# Editing a nanobody against a Bacteroidota VOC family protein

A histidine on a short helix stood out in the modelled site on the target, a VOC family protein from Bacteroidota. The starting nanobody surrounded it with aromatic rings and alanines from its framework and CDR2, while CDR3 reached toward the neighbouring strands. Every structure and binding effect described here was computed, and none was measured.

Target sequence: MAQINAYLTFAGKCREAMTFYRECLGGELEFIVIEDSPMAGHFPAELQKSILHSSLAKGNLILLATDMTGPDGMVKGNNVSLSVTCDSEAEMNDYFSALSAGGKVTYPLEDFFAGRMGSLVDKFGMYWSVYYDKKSGQ

Starting nanobody: QVQLQESGGGLVQAGGSLRLSCAASAAVSSLDGVGWYRQAPGKERAAAAAAFRFGYRYAADSVKGRFTISRDNAKNTVYLQMNSLKPEDTAVYYCAALKLDLKMNFYWGQGTQVTVSS

Folding the sequences together gives this model.
Amino acid sequence: MAQINAYLTFAGKCREAMTFYRECLGGELEFIVIEDSPMAGHFPAELQKSILHSSLAKGNLILLATDMTGPDGMVKGNNVSLSVTCDSEAEMNDYFSALSAGGKVTYPLEDFFAGRMGSLVDKFGMYWSVYYDKKSGQ
Amino acid sequence: QVQLQESGGGLVQAGGSLRLSCAASAAVSSLDGVGWYRQAPGKERAAAAAAFRFGYRYAADSVKGRFTISRDNAKNTVYLQMNSLKPEDTAVYYCAALKLDLKMNFYWGQGTQVTVSS
């Protein structure tokens, strides 16, 4: 069965960013550092402390990330955002507040006919939408 | 579980060429890294060449310009093209693969002998 996961590139900021996301969202955070991997011999000395792979998992909430880039480096765009559907209004409020710390709220949390939502850009430049469906909460 | 099987090793004269193949049991397009290690007699296994999903590529200084890694997604095969071979390239060559999702998985092939005679 195919599925889609977010796989984020931070080009040196992966540990900081994923630690921040664990603080915001909770879950189990893992890092694989290049020097600790079987692939360490394939990387130059300056990359040995970089994150080869990281995962944050909390139920169906899954983020994957790396510090690795190709020859064109990392180019940050605005054409993708991560959407989080929360299980409660309290969870939505906590996530929105935490993720927006150091970043920018682009649409404040507001009611609409099916629930509440808001949008933000976090301090690492990642775009988020945070949503709570009042129907599922009842 | 990914299984890797190398082939294409053998005896070759110095200055010659050889192409190693590594057949994978999973689609090579789904692997995050593929590469080749080698172990010369009396030495530790060492990285020779690798290619990673984000375009990062590696070649050891001793093989730069002579070894090229490639893949054929239709055949689920990774190749190591070895040109201008030297006696120092004599080793058992291992194909390796890396798959990253919630955890890291690293797979080795069984190895194929390359012997370069002077």
């Amino acid at each position: 069965m195919a599925q889609i996961n977010a796989y984020l590139t931070f080009a040196g900021k992966c540990r900081e960013a994923m630690t921040f996301y664990r603080e915001c969202l909770g879950g189990e955070l893992e890092f694989i550092v290049i020097e600790d991997s079987p692939m360490a011999g394939h990387f130059p000395a300056e990359l040995q402390k970089s994150i080869l792979h990281s995962s944050l998992a909390k139920g169906n909430l899954i983020l994957l990330a790396t510090d690795m880039t190709g020859p064109d480096g990392m180019v940050k765009g605005n054409n993708v955002s991560l959407s989080v559907t929360c299980d409660s209004e309290a969870e939505m409020n906590d996530y929105f507040s935490a993720l927006s710390a150091g970043g920018k709220v682009t649409y404040p949390l507001e009611d609409f006919f099916a629930g509440r939502m808001g949008s933000l850009v976090d301090k690492f430049g990642m775009y988020w939408s945070v949503y709570y469906d009042k129907k599922s909460g009842q | 579980q990914v299984q890797l099987q190398e082939s294409g090793g053998g005896l070759v004269q110095a200055g010659g060429s050889l192409r190693l193949s590594c057949a994978a049991s999973a689609a090579v397009s789904s692997l995050d890294g593929v590469g080749w290690y080698r172990q010369a007699p009396g030495k530790e296994r060492a990285a020779a060449a690798a290619a990673f999903r984000f375009g990062y590529r590696y070649a050891a200084d001793s093989v730069k310009g002579r070894f090229t890694i490639s893949r054929d997604n239709a055949k689920n095969t990774v190749y190591l093209q070895m040109n201008s071979l030297k006696p120092e390239d004599t080793a058992v060559y291992y194909c390796a693969a890396l798959k990253l999702d919630l955890k890291m998985n690293f797979y080795w092939g069984q190895g194929t002998q390359v012997t370069v005679s002077s």

Numbering ran sequentially along each chain, without an antibody scheme. The histidine was target His42, which met binder Tyr37, Ala47, Ala50, Phe52, Tyr56 and Tyr58. Each round was built on and compared with the working design, meaning the best sequence up to that point.

## Round 1: p.Leu102Pro

With p.Leu102Pro, the binder was predicted to hold the target about as well as the starting design. In CDR3, Leu102 had rested against target Ile62 and made a backbone hydrogen bond to target Ser55. Proline, which has no backbone NH, kept no stable contact, and the neighbouring bond from binder Asp101 to target His53 also disappeared. Binder Leu100 picked up target Leu52, but the contacts did not really explain why the losses cost so little. Leucine stayed.

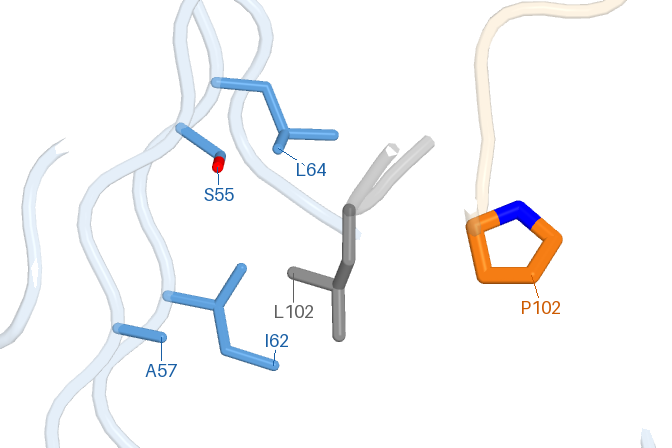
Binder p.Leu102Pro near target Ser55, Ile62 and Leu64, with the old side chain gray, the new one orange and target residues blue. The close-ups each come from a single predicted structure, whose polar contacts are dashed; some don't hold up in repeat predictions, and the text doesn't count them.

## Round 2: p.Tyr58Phe

For p.Tyr58Phe, computed affinity was maintained. Both rings lay against target His42 from this CDR2 position, suggesting that the tyrosine hydroxyl added little. The replacement was not carried forward.

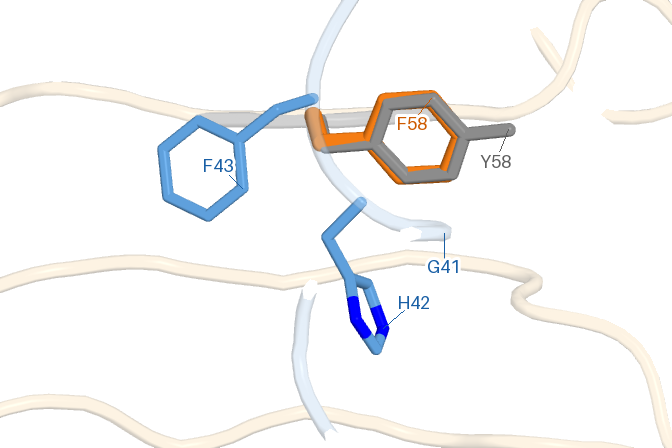
Binder p.Tyr58Phe beside target Gly41, His42 and Phe43.

## Round 3: p.Tyr58Lys

When p.Tyr58Lys was introduced, modelled binding stayed about the same. Lysine still leaned on target His42, although binder Tyr56 lost its hydrogen bond to that residue's backbone. The lysine methylenes may have stood in for the ring, implying that this contact did not require an aromatic. Tyr58 remained.

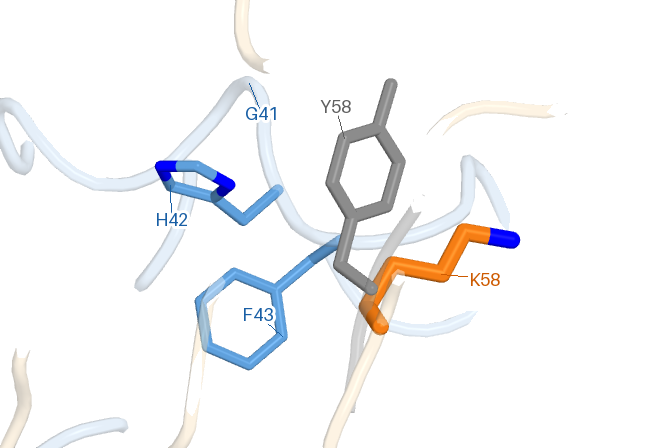
Binder p.Tyr58Lys with target Gly41, His42 and Phe43.

## Round 4: p.Arg53Leu

The short version for p.Arg53Leu was worse predicted binding. Arg53 in CDR2 had both touched and hydrogen-bonded to target Tyr7, whereas the leucine variant could not be placed reliably on the target. A leucine side chain cannot make that bond, but without a dependable structure the cause remained open. The replacement was dropped.

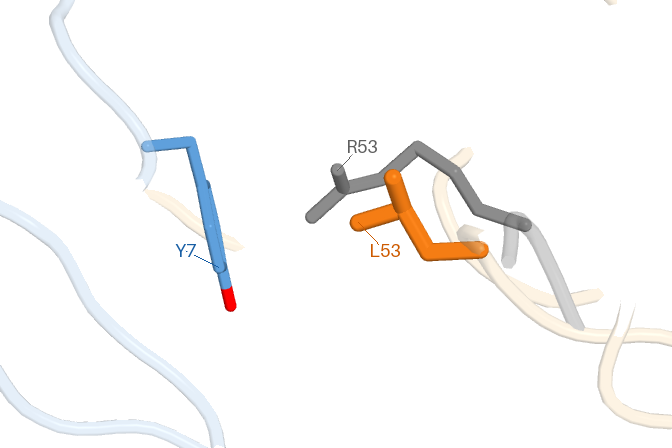
Binder p.Arg53Leu next to target Tyr7.

## Round 5: p.Leu102Phe + p.Met104Trp + p.Phe106Met

The p.Leu102Phe + p.Met104Trp + p.Phe106Met variant was expected to bind the target worse. These CDR3 positions had covered a largely nonpolar surface, with Leu102 on target Ile62, Met104 on target Ile32 and Pro38, and Phe106 on target Pro38 and Met39. No trustworthy arrangement emerged afterward. The new side chains were also hydrophobic, so shape was a plausible problem, though none could be blamed individually. All three were discarded.

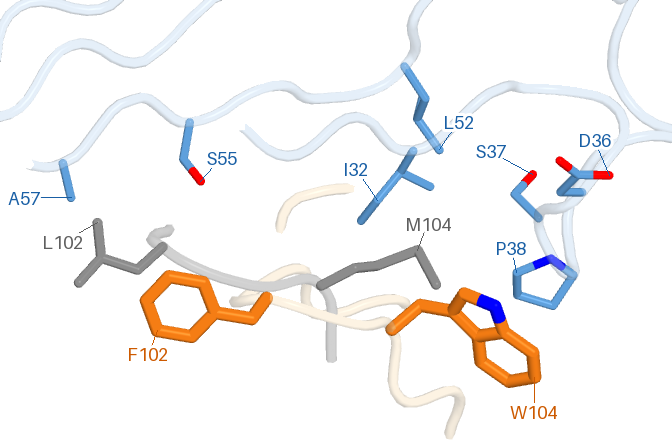
Binder p.Met104Trp and p.Leu102Phe among target Ile32, Pro38, Leu52 and Ser55.

## Round 6: p.Leu102Ile

With p.Leu102Ile, predicted binding matched the working design. Isoleucine preserved the backbone hydrogen bond to target Ser55 and the contact with target Ile62. Moving the branch in an aliphatic side chain of the same size apparently mattered little, and leucine was retained.

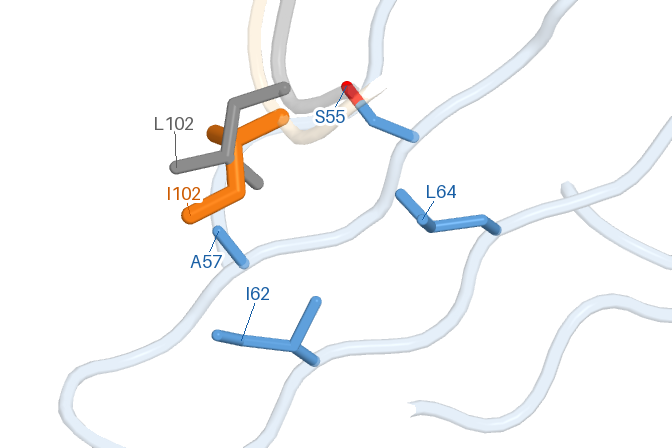
Binder p.Leu102Ile near target Ser55, Ala57, Ile62 and Leu64.

## Round 7: p.Tyr56Lys

For p.Tyr56Lys, computed affinity held steady. Tyr56 in CDR2 had hydrogen-bonded to the target His42 backbone and touched target Phe43 and Met68. Lysine lay against target Gly70 instead. Binder Phe54 lost its contacts with target Tyr7 and Thr66 and its backbone bond to Gly70, while binder Tyr58 gained target Phe43 and Pro44, perhaps compensating. The working design was unchanged.

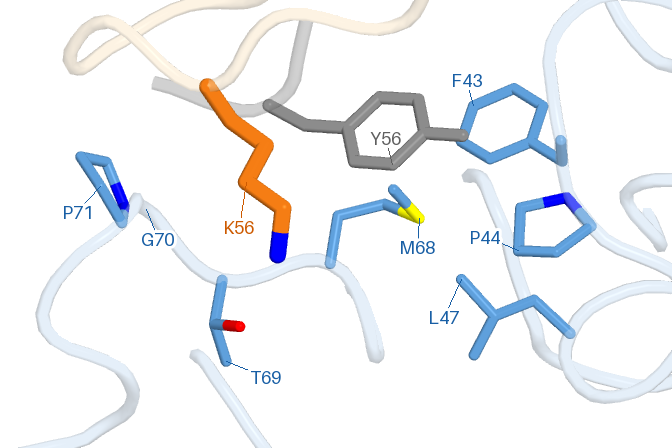
Binder p.Tyr56Lys with target Phe43, Pro44, Met68 and Gly70.

## Round 8: p.Phe52Leu

When p.Phe52Leu was introduced, modelled binding was essentially unchanged. The smaller CDR2 side chain no longer reached target His42 but still met target Met39 and Phe43. Nonpolar cover for that pair seemed sufficient, with or without a ring. Phenylalanine stayed.

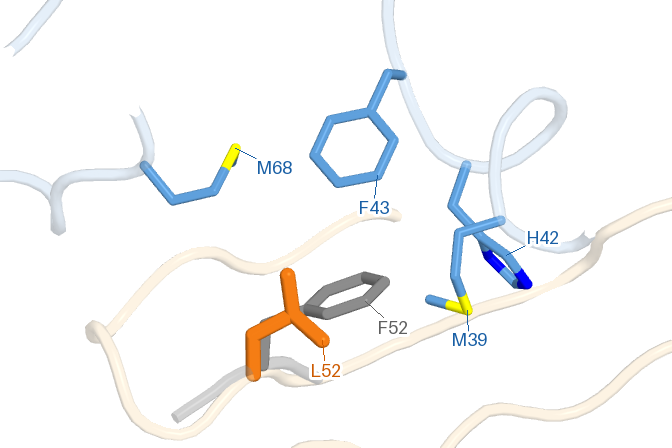
Binder p.Phe52Leu among target Met39, His42, Phe43 and Met68.

## Round 9: p.Asp101Gly

In short, p.Asp101Gly gave better predicted binding. This CDR3 position made a backbone hydrogen bond to target His53 both before and after, so the contacts did not explain the gain. Glycine might have eased the loop's geometry or avoided the cost of partly burying a carboxylate. The variant became the working design.

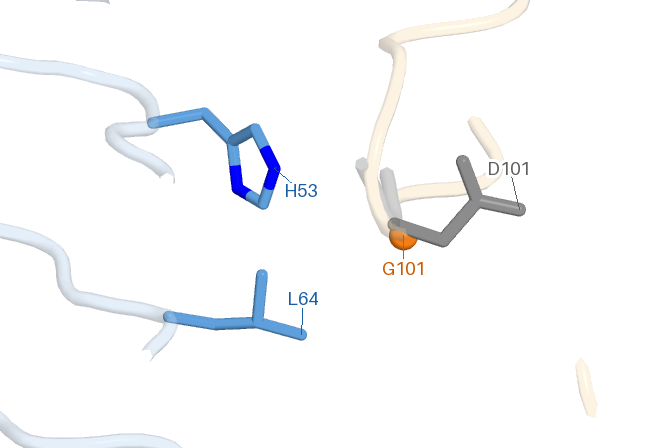
Binder p.Asp101Gly beside target His53 and Leu64.

## Round 10: p.Leu102Tyr

The p.Leu102Tyr variant came out as a weaker binder in the calculations. Leu102 had held its backbone bond to target Ser55, but with tyrosine the complex had no reliable geometry. Since proline and isoleucine had been tolerated, a large ring may have been too bulky beside the target's strands. Leucine was kept.

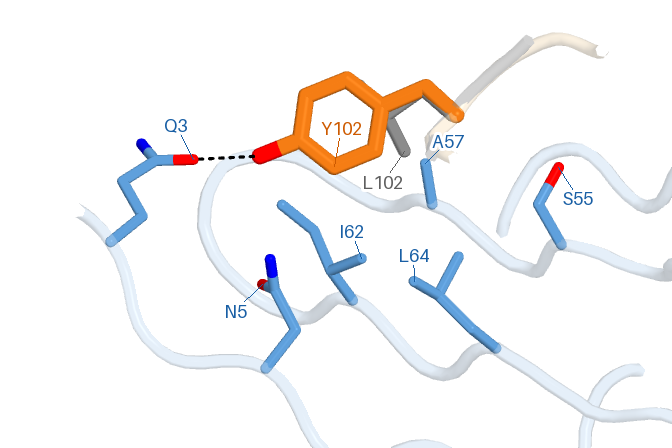
Binder p.Leu102Tyr near target Asn5, Ser55, Ile62 and Leu64.

## Round 11: p.Phe54Lys

With p.Phe54Lys, the binder was predicted to hold on about as tightly as the working design. Phe54 in CDR2 had nestled against target Tyr7, Thr66 and Met68. Lysine exchanged those contacts for a hydrogen bond to target Thr9 and preserved the backbone-to-backbone bond with target Gly70. Binder Phe52 picked up target Met68, while binder Arg53 stopped resting on target Tyr7. The gains and losses apparently balanced, and Phe54 remained.

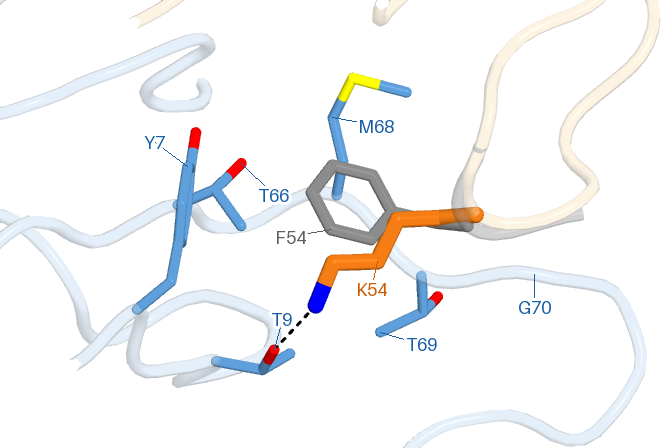
Binder p.Phe54Lys with target Tyr7, Thr9, Thr66, Met68 and Gly70.

## Round 12: p.Gly55Ser + p.Tyr58Phe + p.Gly101Ser

For p.Gly55Ser + p.Tyr58Phe + p.Gly101Ser, computed affinity worsened. Gly55 in CDR2 had only grazed target Gly70 and Pro71, and serine brushed Pro71 alone. Binder Phe58 still met target His42, and binder Ser101 kept the backbone bond to target His53. Elsewhere, binder Phe54 lost target Met68 and binder Tyr56 lost its bond to the target His42 backbone. As p.Tyr58Phe had been neutral earlier, losing one or both flexible glycines was the likelier cause, though neither was isolated. The set was dropped.

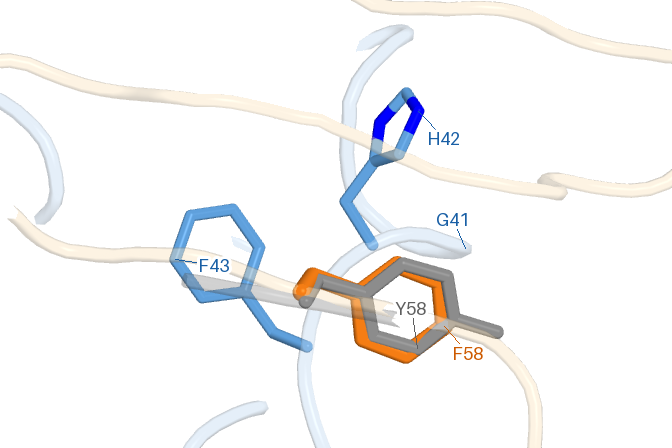
Binder p.Tyr58Phe alongside target Gly41, His42 and Phe43.

## Round 13: p.Phe52Tyr + p.Tyr56Gln + p.Leu100Val

When p.Phe52Tyr + p.Tyr56Gln + p.Leu100Val was introduced, predicted binding weakened sharply. Binder Phe52 had covered target Met39 and Phe43, Tyr56 had engaged target Phe43 and the His42 backbone, and Leu100 in CDR3 had leaned on target His53. The variant gave no credible placement. A hydroxyl beside nonpolar residues, a missing ring or a shorter aliphatic side chain could each have contributed, but their effects were inseparable. None was kept.

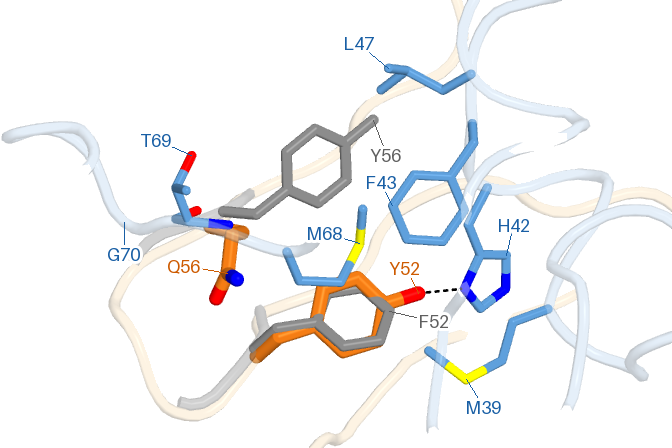
Binder p.Tyr56Gln and p.Phe52Tyr among target Met39, His42, Phe43 and Met68.

## Round 14: p.Tyr56Arg

The short version for p.Tyr56Arg was no expected change in binding. Arginine left target His42 and Phe43 for the target loop from Met68 to Gly70, hydrogen-bonding to both the backbone and side chain of Thr69. As with lysine here, binder Tyr58 gained target Phe43 and Pro44. This looked like an alternative arrangement of similar value, and Tyr56 stayed.

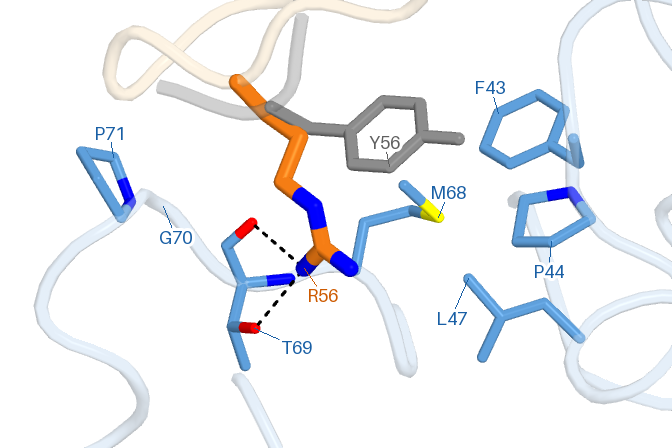
Binder p.Tyr56Arg near target Phe43, Met68, Thr69 and Gly70.

## Round 15: p.Leu100Gln

The p.Leu100Gln variant was predicted to bind less well. Glutamine retained the contact with target His53 and added target Tyr7, while binder Met104 traded target Pro38 for His53. A polar amide may have suited this spot less than leucine did, or the shift at Met104 may have been costly. The replacement was rejected.

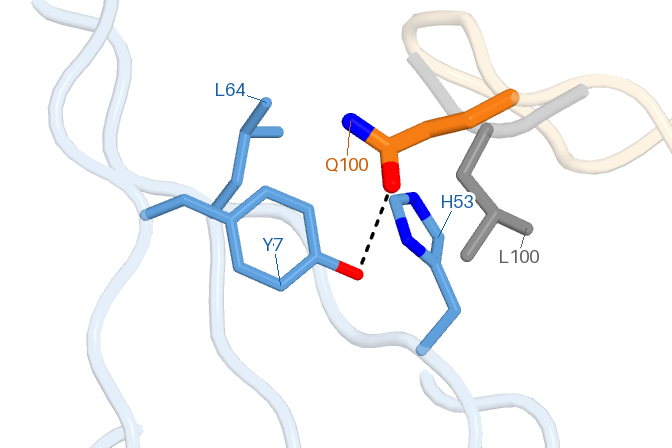
Binder p.Leu100Gln beside target Tyr7, His53 and Leu64.

## Round 16: p.Arg53Pro + p.Tyr58Leu + p.Met104Val

With p.Arg53Pro + p.Tyr58Leu + p.Met104Val, the binder was modelled to hold the target more tightly. Pro53 gave up arginine's contact with target Tyr7 and found no consistent partner. Leu58 kept target His42 and added Phe43, while Val104 kept target Ile32 and exchanged Pro38 for His53. Binder Tyr56 moved its hydrogen bonding from the target His42 backbone to those of Thr69 and Gly70, and binder Phe54 lost its backbone bond to target Gly70.

The compact aliphatic residues may have fitted better, or proline may have stiffened CDR2, but no single replacement could take the credit. Arg53 was evidently dispensable in this setting, despite the result with leucine in round 4. All three replacements entered the working design.

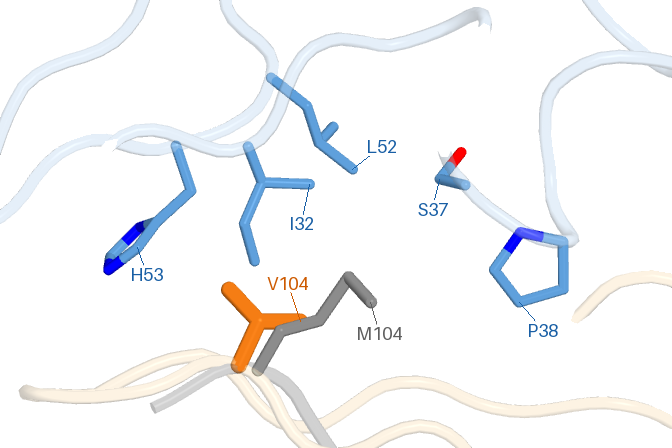
Binder p.Met104Val among target Ile32, Pro38, Leu52 and His53.

## Round 17: p.Leu58Asn

For p.Leu58Asn, computed affinity improved. Asparagine let go of target Phe43 but stayed against His42 and added a hydrogen bond to its backbone. The bonds from binder Tyr56 to that backbone and from binder Phe54 to target Gly70 returned, and binder Pro53 reached target Met68. In exchange, binder Tyr37 lost its hydrogen bond to target His42, and Tyr56 lost target Met68 and the bond to Thr69. A short amide plausibly suited the accessible backbone, which none of the other residues tried here had bonded to. The replacement was kept.

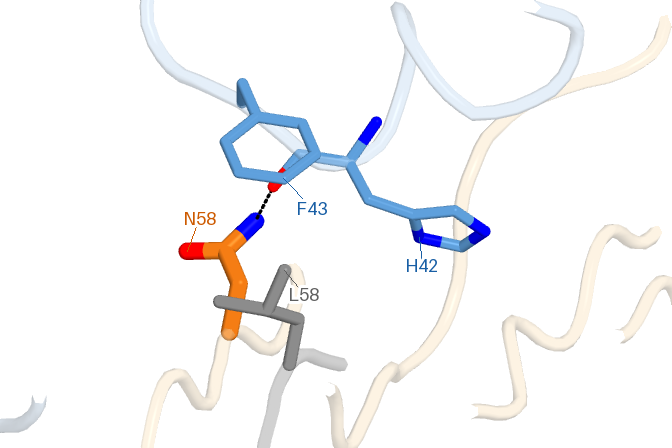
Binder p.Leu58Asn next to target His42 and Phe43.

## The resulting design

The best design carried p.Arg53Pro + p.Tyr58Asn + p.Asp101Gly + p.Met104Val. It was predicted to bind far better than the start, with moderate confidence in the modelled interface.

Final nanobody: QVQLQESGGGLVQAGGSLRLSCAASAAVSSLDGVGWYRQAPGKERAAAAAAFPFGYRNAADSVKGRFTISRDNAKNTVYLQMNSLKPEDTAVYYCAALKLGLKVNFYWGQGTQVTVSS

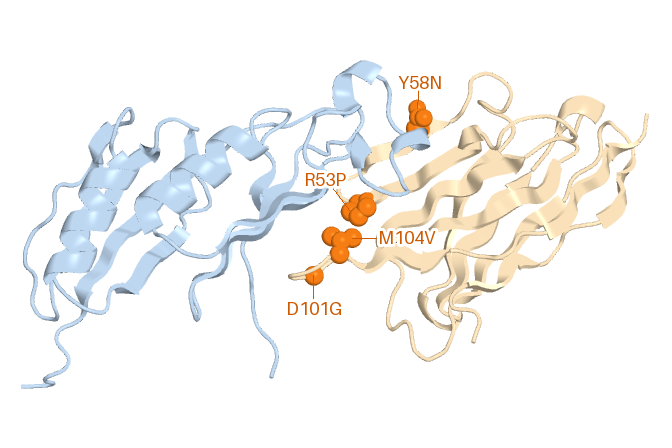
The whole final complex, with the target pale blue, the binder pale orange and side chains that differ from the start as orange spheres.

## What this target wanted from a binder

The predictions favored a mostly nonpolar cradle around target Pro38 to Phe43. Binder Tyr37, Ala47, Ala50 and Phe52 enclosed target His42, while binder Ala96, Leu98, Phe106 and Trp108 covered target Pro38 or Met39. Of these binder positions, only 52 was varied alone, and it accepted leucine. At binder position 58, the preference was for asparagine, which could both touch target His42 and bond to its backbone. Binder positions 54 and 56 tolerated long basic side chains without benefit.

Along the target's strands, the predictions favored CDR3 backbone bonds to target His53, with binder leucine at 100, glycine at 101 and a modest aliphatic residue at 102. Binder Pro53 and Val104 were supported only as part of a combination. The calculations argued against leucine at binder position 53, glutamine at 100 and tyrosine at 102. They also disfavored the sets that put larger rings into CDR3 or replaced loop glycines with serine and, most strongly, the set that altered binder Phe52, Tyr56 and Leu100 together.